# A nanobody against the 2'-5' RNA ligase of Thermanaerothrix

Our target is the 2'-5' RNA ligase from Thermanaerothrix.

Here is its sequence: MSFAVELYFGPPAEMLVLQVWGWLAEARVSSSMRESGYRPHLSLGISDRLHLGEVVAALEQFARQYAPFPLTFSSLGVFPTPEATVYLGVTVTHFLLNFHAQFQTVFEPCTEGLWEHYRVGAWVPHCTLAFGLPSNRVPEAIAIAQRVTLPIQTQGIALGITEVSPAHSKSLRLFPLGGGAVLNPAL

And here is the starting nanobody, numbered sequentially rather than by an antibody scheme: QVQLVESGGGLVQAGGSLRLSCAASGSTSSINSMGWYRQAPGKQRDFLAVISFRGSTNYADSVKGRFTISRDNAKNTAYLQMNSLKVEDTAVYYCAAWKIHPFGVDYWGQGTQVTVSS

Computed backbone of the complex, before any changes:
Amino acid sequence: MSFAVELYFGPPAEMLVLQVWGWLAEARVSSSMRESGYRPHLSLGISDRLHLGEVVAALEQFARQYAPFPLTFSSLGVFPTPEATVYLGVTVTHFLLNFHAQFQTVFEPCTEGLWEHYRVGAWVPHCTLAFGLPSNRVPEAIAIAQRVTLPIQTQGIALGITEVSPAHSKSLRLFPLGGGAVLNPAL
Amino acid sequence: QVQLVESGGGLVQAGGSLRLSCAASGSTSSINSMGWYRQAPGKQRDFLAVISFRGSTNYADSVKGRFTISRDNAKNTAYLQMNSLKVEDTAVYYCAAWKIHPFGVDYWGQGTQVTVSS
């Protein structure tokens, strides 16, 4: 099992991303995200192992320090591996980069095997629309995703800890920004 | 970390077959996909085949119909069955693995030589 910390964003944009996941699956281009069990998100960090009690305490304190803040999805992008990833790109602001860097100061000490692409200086903030996509299906996935009008303006509203594997994903904890009560999403 | 170890390379006559194996060890629970590339001397590393955790496959056009990728999830091992080998298939063959959120290949094997003689 690997562990991710996700940033969640407001319901209007969340519903729009769910709609794109649905379109991709209905077109038989990709069902990867619709079948993943994920909620629409940006990943802030992923690790092979996590000291759960420590990270929960650290993230409770970290989330209290930040109000909900603006996020803008402003582009479509591709990580062009043979099983490609198609994603919504986030406008990279100084605030977002500082938020991620501060997050990593509390997250990394609670982890073993932090994934390299989530380190400060290597992070490409994105919201995944499809993964595991054959390269020749990328143009069709982009055409479907283009049905959404960009930019999409929303807010980061909460952090979540997710247990992830190729077989499933499971939400473990939720932390509203602004220091509200820690919500347990065990439904 | 993940380590990938290839085996099954060697010398084979044109028209023959080889089966390559790639065993993954370490933190393998993060691996979603495994695949194969090859690199002939003086050329770029070329994609050949990939298989996902759930068994869906994709092949480069140059090897469709001759090569078959498979995996055993219980053994964390991927296989490349190579049939109807040609001299042009002579290369170092590399195992690759991707995590569930790949930006590029996350892990590479050391490579195994395949030499196809006429």
């Amino acid at each position: 099992m690997s562990f991710a910390v996700e940033l969640y964003f407001g319901p209007p944009a969340e519903m729009l991303v769910l709609q794109v996941w649905g379109w991709l699956a209905e077109a038989r281009v990709s069902s990867s995200m619709r079948e993943s069990g994920y909620r629409p998100h940006l990943s802030l960090g992923i690790s092979d192992r996590l000291h759960l009690g420590e990270v929960v305490a650290a993230l409770e304190q970290f989330a209290r320090q930040y109000a909900p803040f603006p996020l803008t999805f402003s582009s479509l992008g591709v990580f062009p591996t043979p099983e490609a990833t198609v994603y919504l790109g986030v406008t990279v602001t100084h605030f977002l980069l500082n938020f991620h860097a501060q997050f990593q100061t509390v997250f990394e000490p609670c982890t073993e095997g932090l994934w390299e692409h989530y380190r400060v200086g290597a992070w490409v903030p994105h919201c995944t629309l499809a993964f595991g996509l054959p390269s020749n299906r990328v143009p069709e996935a982009i055409a479907i995703a283009q049905r959404v009008t960009l930019p999409i303006q929303t807010q980061g509203i909460a952090l979540g800890i997710t247990e992830v594997s190729p077989a499933h994903s499971k939400s473990l904890r939720l932390f509203p920004l602004g220091g509200g009560a820690v919500l347990n999403p065990a439904l | 970390q993940v380590q990938l170890v290839e085996s099954g390379g060697g010398l084979v006559q044109a028209g023959g077959s080889l089966r390559l194996s790639c065993a993954a060890s370490g933190s393998t629970s993060s691996i979603n996909s495994m695949g194969w590339y090859r690199q002939a001397p003086g050329k770029q590393r070329d994609f050949l085949a990939v298989i996902s955790f759930r068994g869906s496959t994709n092949y480069a056009d140059s090897v469709k119909g001759r090569f078959t990728i498979s995996r055993d999830n219980a053994k964390n091992t991927a296989y490349l069955q190579m049939n109807s080998l040609k001299v042009e298939d002579t290369a170092v063959y590399y195992c690759a693995a991707w995590k569930i959120h790949p930006f590029g290949v996350d892990y590479w094997g050391q490579g195994t030589q395949v030499t196809v003689s006429s």

Every gain, loss and tie we meet, like every structure, is computed rather than measured.

## 1. P102A

For the P102A variant, the predicted binding affinity holds steady. Pro102, in the nanobody's CDR3 loop, only grazes the target's Phe79, Thr81, Glu83 and Thr85. Alanine grazes all but Glu83, and the binder's Trp98 slips off target Thr81. Proline's rigid ring seems dispensable, but with nothing gained, the starting design remains our baseline, the best design so far.

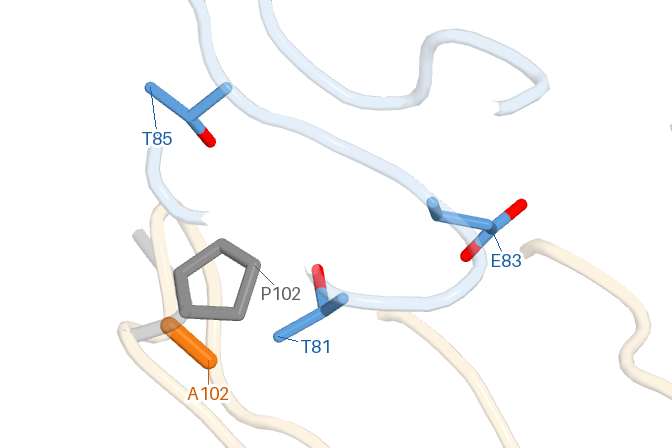
Here is P102A, with the old side chain in gray, the new one in orange, and target Thr81, Glu83 and Thr85 in blue. Each close-up shows one of several predicted models, with close polar atoms joined by dashes; the text goes by what most predictions agree on, which may be fewer bonds.

## 2. P102A and G104M

Binding to the target under P102A and G104M is predicted to improve. Ala102 again makes only glancing contact. Further along CDR3, Gly104 merely brushes target Thr81, whereas methionine lays a long, flexible side chain against target His117. Elsewhere, the binder's Phe53 loses touch with target Ala167.

Since P102A alone is neutral, the methionine is the likely source of the gain, perhaps because it covers surface that glycine cannot reach. We carry both substitutions forward.

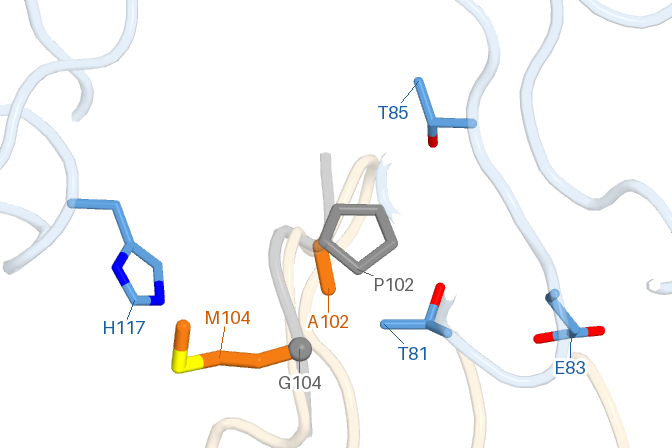
P102A and G104M appear with target Thr81, Glu83, Thr85 and His117.

## 3. I100S and H101V

With I100S and H101V, the modelled interface is likely far worse than the baseline's. Look at what these CDR3 residues do beforehand. Ile100 nestles among the target's Trp115, Val164, Ser165 and Pro166, while His101 hydrogen-bonds to target Tyr38 and rests against it and Phe131.

The variant cannot be placed reliably on the target, so we have no new contacts to inspect. Serine gives up hydrophobic bulk and valine gives up a hydrogen-bonding ring, and either could matter. We keep neither.

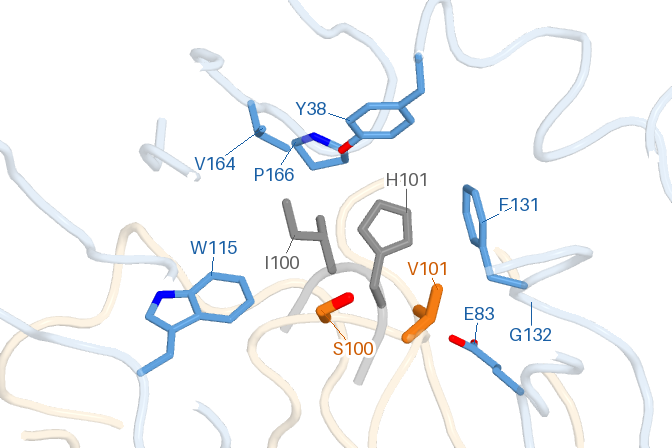
I100S and H101V are shown with target residues including Tyr38, Trp115, Phe131 and Pro166.

## 4. F53W and I100V

Now take F53W with I100V: in the prediction, probably looser than the baseline. In CDR2, Phe53 leans on target Pro166. Tryptophan keeps that contact, hydrogen-bonds to the proline's backbone and reaches target Ala167. In CDR3, however, the shorter Val100 holds target Val164 and Pro166 while letting go of Trp115 and Ser165. The binder's Ser30 also leaves Trp115.

The lost packing may outweigh the new hydrogen bond, although we cannot separate the substitutions. The baseline stands.

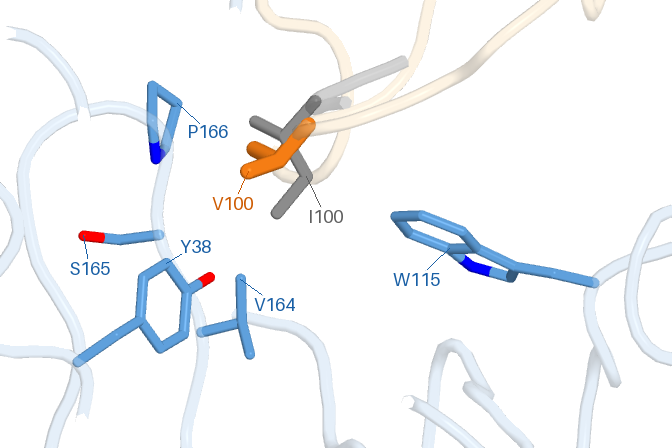
We see I100V with target Tyr38, Trp115, Val164, Ser165 and Pro166.

## 5. S52R and F53I

For the variant with S52R and F53I, the predicted affinity declines sharply. In the baseline's CDR2, Ser52 lightly touches target Glu83 and Phe53 covers target Pro166. You might expect arginine to pair with that glutamate, but no trustworthy bound arrangement emerges. Arginine may be too large here, or branched isoleucine may be a poor replacement for a flat ring against proline. Both are set aside.

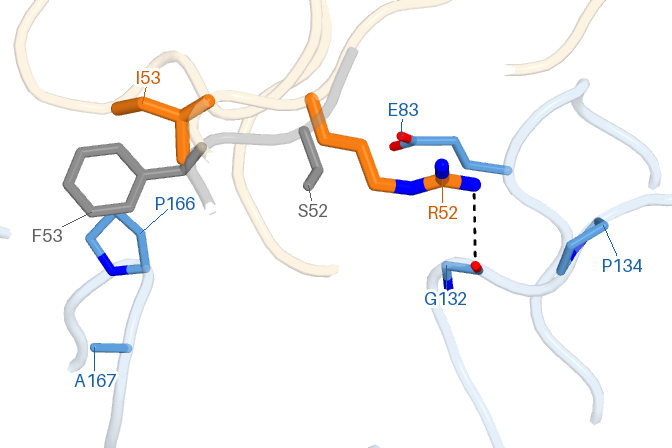
S52R and F53I are drawn with target Glu83, Gly132, Pro134, Pro166 and Ala167.

## 6. W98Q

Binding under W98Q is predicted to be impaired. Trp98, in CDR3, lies against the target's Thr81 and Pro82. Glutamine still touches Thr81 and even hydrogen-bonds to it, but no longer reaches Pro82. This single substitution suggests that the broad ring is worth more on this patch than an added polar bond. Tryptophan stays.

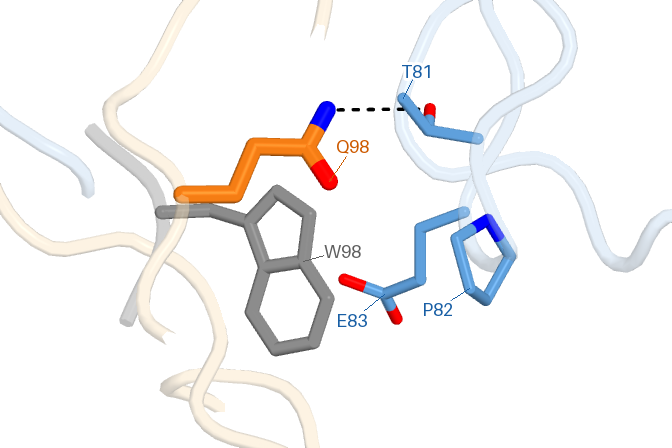
This is W98Q beside target Thr81, Pro82 and Glu83.

## 7. F53R and R54G

The computed interface for F53R with R54G is likely worse than that of the baseline. Before the change, Phe53 sits on target Pro166 and Arg54 hydrogen-bonds to the backbone of target Ala167. Afterwards, neither CDR2 position keeps a consistent contact.

The losses extend to CDR1, where Ser29 gives up its hydrogen bond to the backbone of target Met1, and Ser30 and Asn32 come away from target Trp115 and Pro166, respectively. This stretch of CDR2 may therefore help seat the neighboring loop. We stay with the baseline.

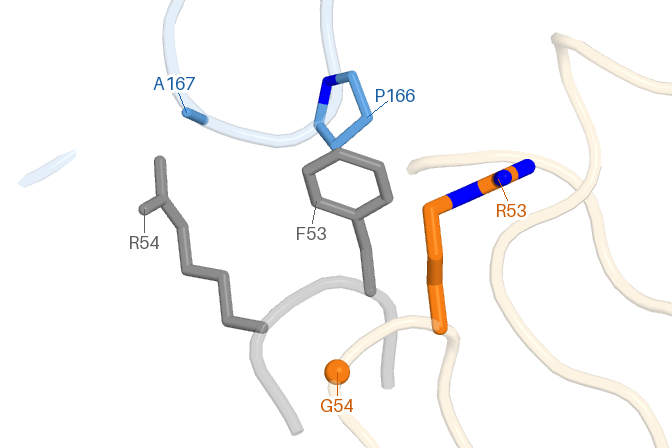
F53R and R54G appear with target Pro166 and Ala167.

## 8. F103Q

Consider F103Q, which is modelled as probably tighter than the baseline. Phe103, in CDR3, presses against the target's Phe79, His117 and His126. Glutamine keeps Phe79 and His117 and drops His126, so the contacts alone don't explain the gain. One possibility is that a slimmer, flexible, polar side chain suits these histidine-lined surroundings better than a rigid ring. Gln103 joins Ala102 and Met104 in the baseline.

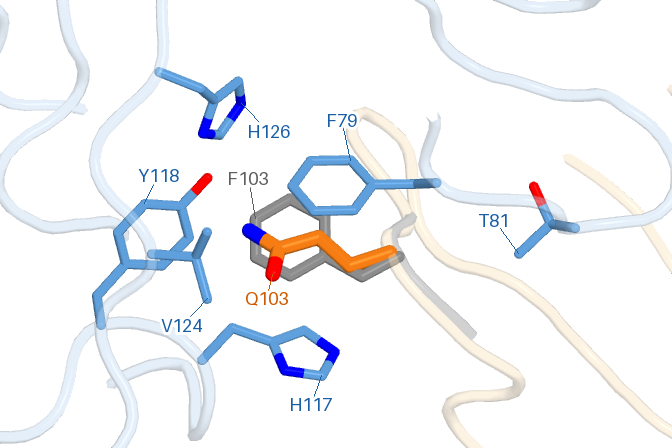
F103Q is shown with target residues including Phe79, His117, Val124 and His126.

## 9. I100V and H101F

For the variant with I100V and H101F, the expected affinity declines. Valine at CDR3 position 100 retains only target Pro166, losing Trp115, Val164 and Ser165. Next door, phenylalanine touches target Tyr38 and adds Phe131 and Val164, but its ring cannot make histidine's hydrogen bond to Tyr38. Either the thinner packing at 100 or the missing bond could be responsible, and neither substitution goes forward.

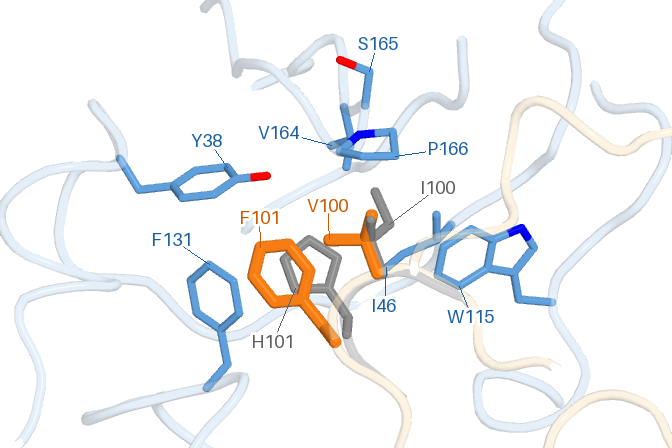
We see I100V and H101F with target residues including Tyr38, Trp115, Phe131, Val164 and Pro166.

## 10. K99S and A102D

Predicted binding under K99S and A102D is severely impaired. In the baseline's CDR3, Lys99 lies along target Trp115, and Ala102 skims target Phe79, Thr81 and Thr85. The variant has no dependable docked structure, so we can only reason from chemistry. Serine lacks lysine's long hydrocarbon stem, and aspartate may put a charge where it is poorly solvated. The baseline is unchanged.

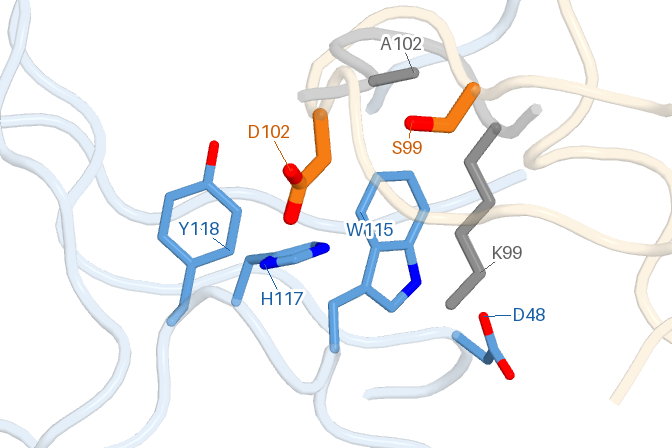
K99S and A102D are drawn with target Asp48, Trp115, His117 and Tyr118.

## 11. N58D

With N58D, the predicted interface is likely worse than the baseline's. Asn58, in CDR2, makes faint contact with the target's Pro82, Pro134 and Ser135, and aspartate loses the touch on Pro134. So small a shift explains little. Because the side chains are nearly the same shape, the new negative charge is the natural suspect. We keep asparagine.

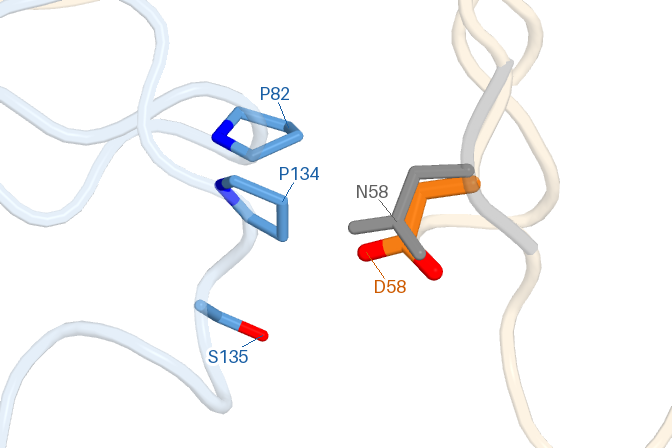
Here is N58D with target Pro82, Pro134 and Ser135.

## 12. K99R

Turn to K99R, computed to be probably looser than the baseline. Lysine and arginine both carry a positive charge, and at this CDR3 position both rest on target Trp115. The contacts offer no explanation, though arginine's broad, flat tip may fit less comfortably. Even a conservative substitution can have a cost, and lysine stays.

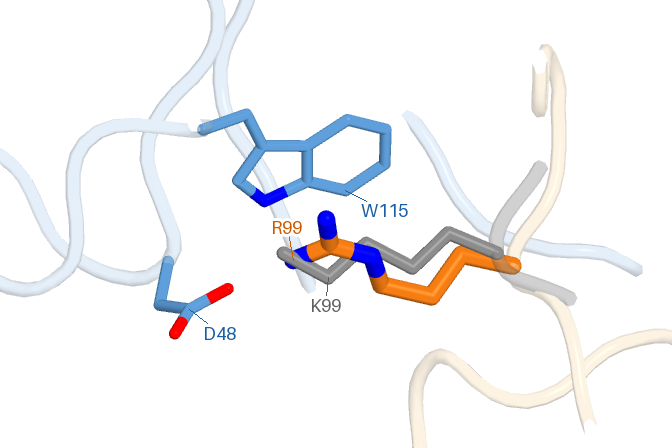
K99R appears beside target Asp48 and Trp115.

## 13. A102Q

For the A102Q variant, the modelled affinity is about unchanged. Where alanine brushes the target's Phe79, Thr81 and Thr85, Gln102 makes a backbone hydrogen bond to Thr85, with no evident net benefit. Proline, alanine and glutamine have now fared alike, so this CDR3 position seems to tolerate quite different uncharged residues. The baseline keeps alanine.

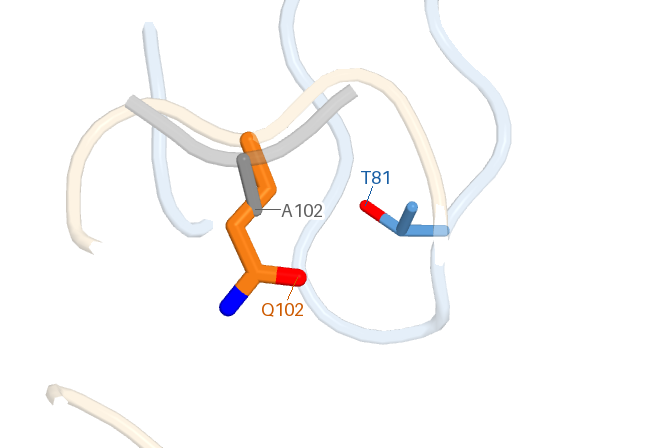
This is A102Q with target Thr81.

## 14. S27D and S33D

Binding under S27D and S33D is predicted to be much weaker. Both positions are in CDR1. Ser27 scarcely reaches target Asp48, and its replacement presses a negative charge against that acid. Ser33 hydrogen-bonds to target Glu83, and aspartate trades that bond for another close pair of like charges. Repulsion is a plausible cause, though we can't say which site costs more. Both serines stay.

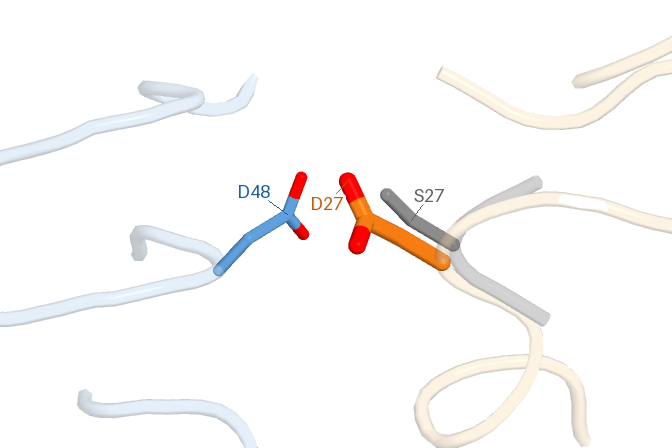
S27D is shown next to target Asp48.

## 15. I100F and Q103F

The modelled interface for I100F with Q103F is likely far worse than that of the baseline. In CDR3, Phe100 meets the same target residues as isoleucine, while Phe103 keeps target Phe79 and His117 and regains His126.

Q103F undoes an earlier gain, which probably accounts for part of the drop. The size of the decline suggests that a ring at 100 also fits poorly, although its contacts don't show why. Neither substitution is kept.

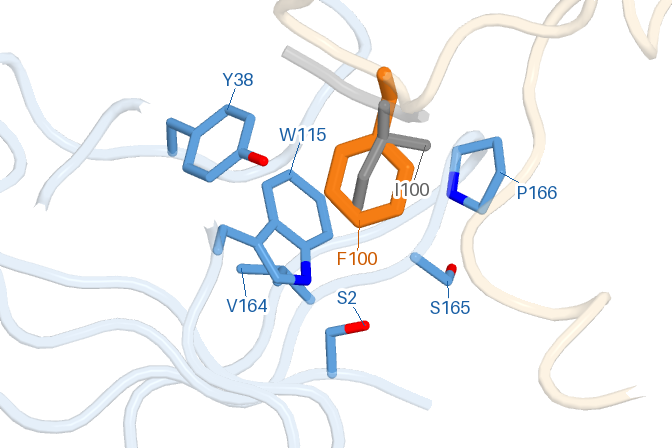
We see I100F with target Ser2, Tyr38, Trp115, Val164, Ser165 and Pro166.

## 16. Q103Y

Now Q103Y: by prediction, probably far looser than the baseline. Tyrosine keeps this CDR3 position's contacts with target Phe79 and His117 and adds Val124 and His126. So both aromatic residues tried here touch more of the target than glutamine does, and both fare worse. A ring may crowd the site, and tyrosine's hydroxyl may be buried without a partner. Glutamine stays.

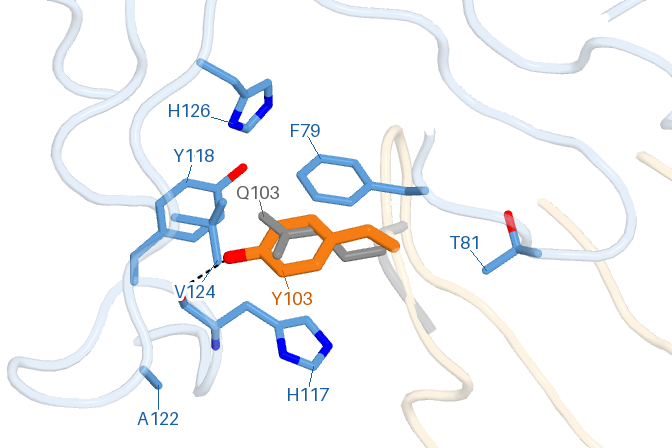
Q103Y is drawn with target residues including Phe79, His117, Val124 and His126.

## The resulting design and what the target favors

The best design overall carries P102A, F103Q and G104M, all in CDR3. It is predicted to bind far better than the starting nanobody, with moderate confidence in the modelled interface.

Here is its sequence: QVQLVESGGGLVQAGGSLRLSCAASGSTSSINSMGWYRQAPGKQRDFLAVISFRGSTNYADSVKGRFTISRDNAKNTAYLQMNSLKVEDTAVYYCAAWKIHAQMVDYWGQGTQVTVSS

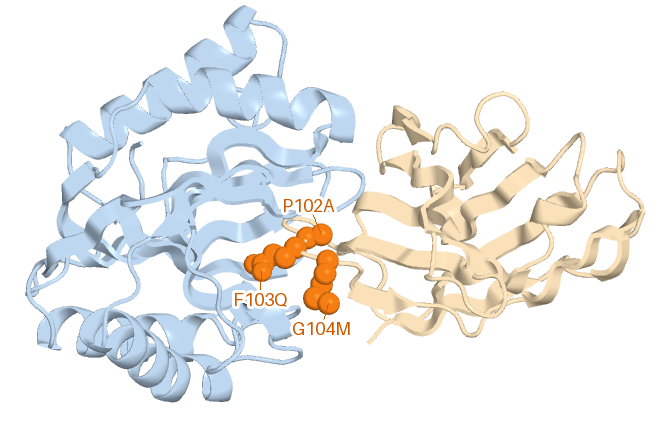
The whole final complex shows the target in pale blue and the binder in pale orange, with the side chains that differ from the start as orange spheres.

So what does this target want? The predictions favor a CDR3 that offers a broad ring, Trp98, to target Thr81 and Pro82, and lysine rather than arginine at 99 against target Trp115. They favor Ile100 between target Trp115 and Pro166, and a hydrogen-bonding His101 at target Tyr38, though we only see those positions changed in double substitutions. Position 102 accepts several uncharged residues. The gains come around target His117, from a flexible, polar glutamine at 103 and, most likely, the reach of methionine at 104.

Around that core, the favored design keeps Phe53 and Asn32 on target Pro166, Phe47 and Val50 on target Pro82, and small hydrogen-bonding serines at 29 and 33 facing target Met1 and Glu83.

The predictions disfavor acidic side chains near target Asp48 and Glu83 or at binder position 58, aromatic rings at 103, and trading established packing for a new hydrogen bond. On this surface, they appear to reward a side chain's fit more than how much of the target it touches.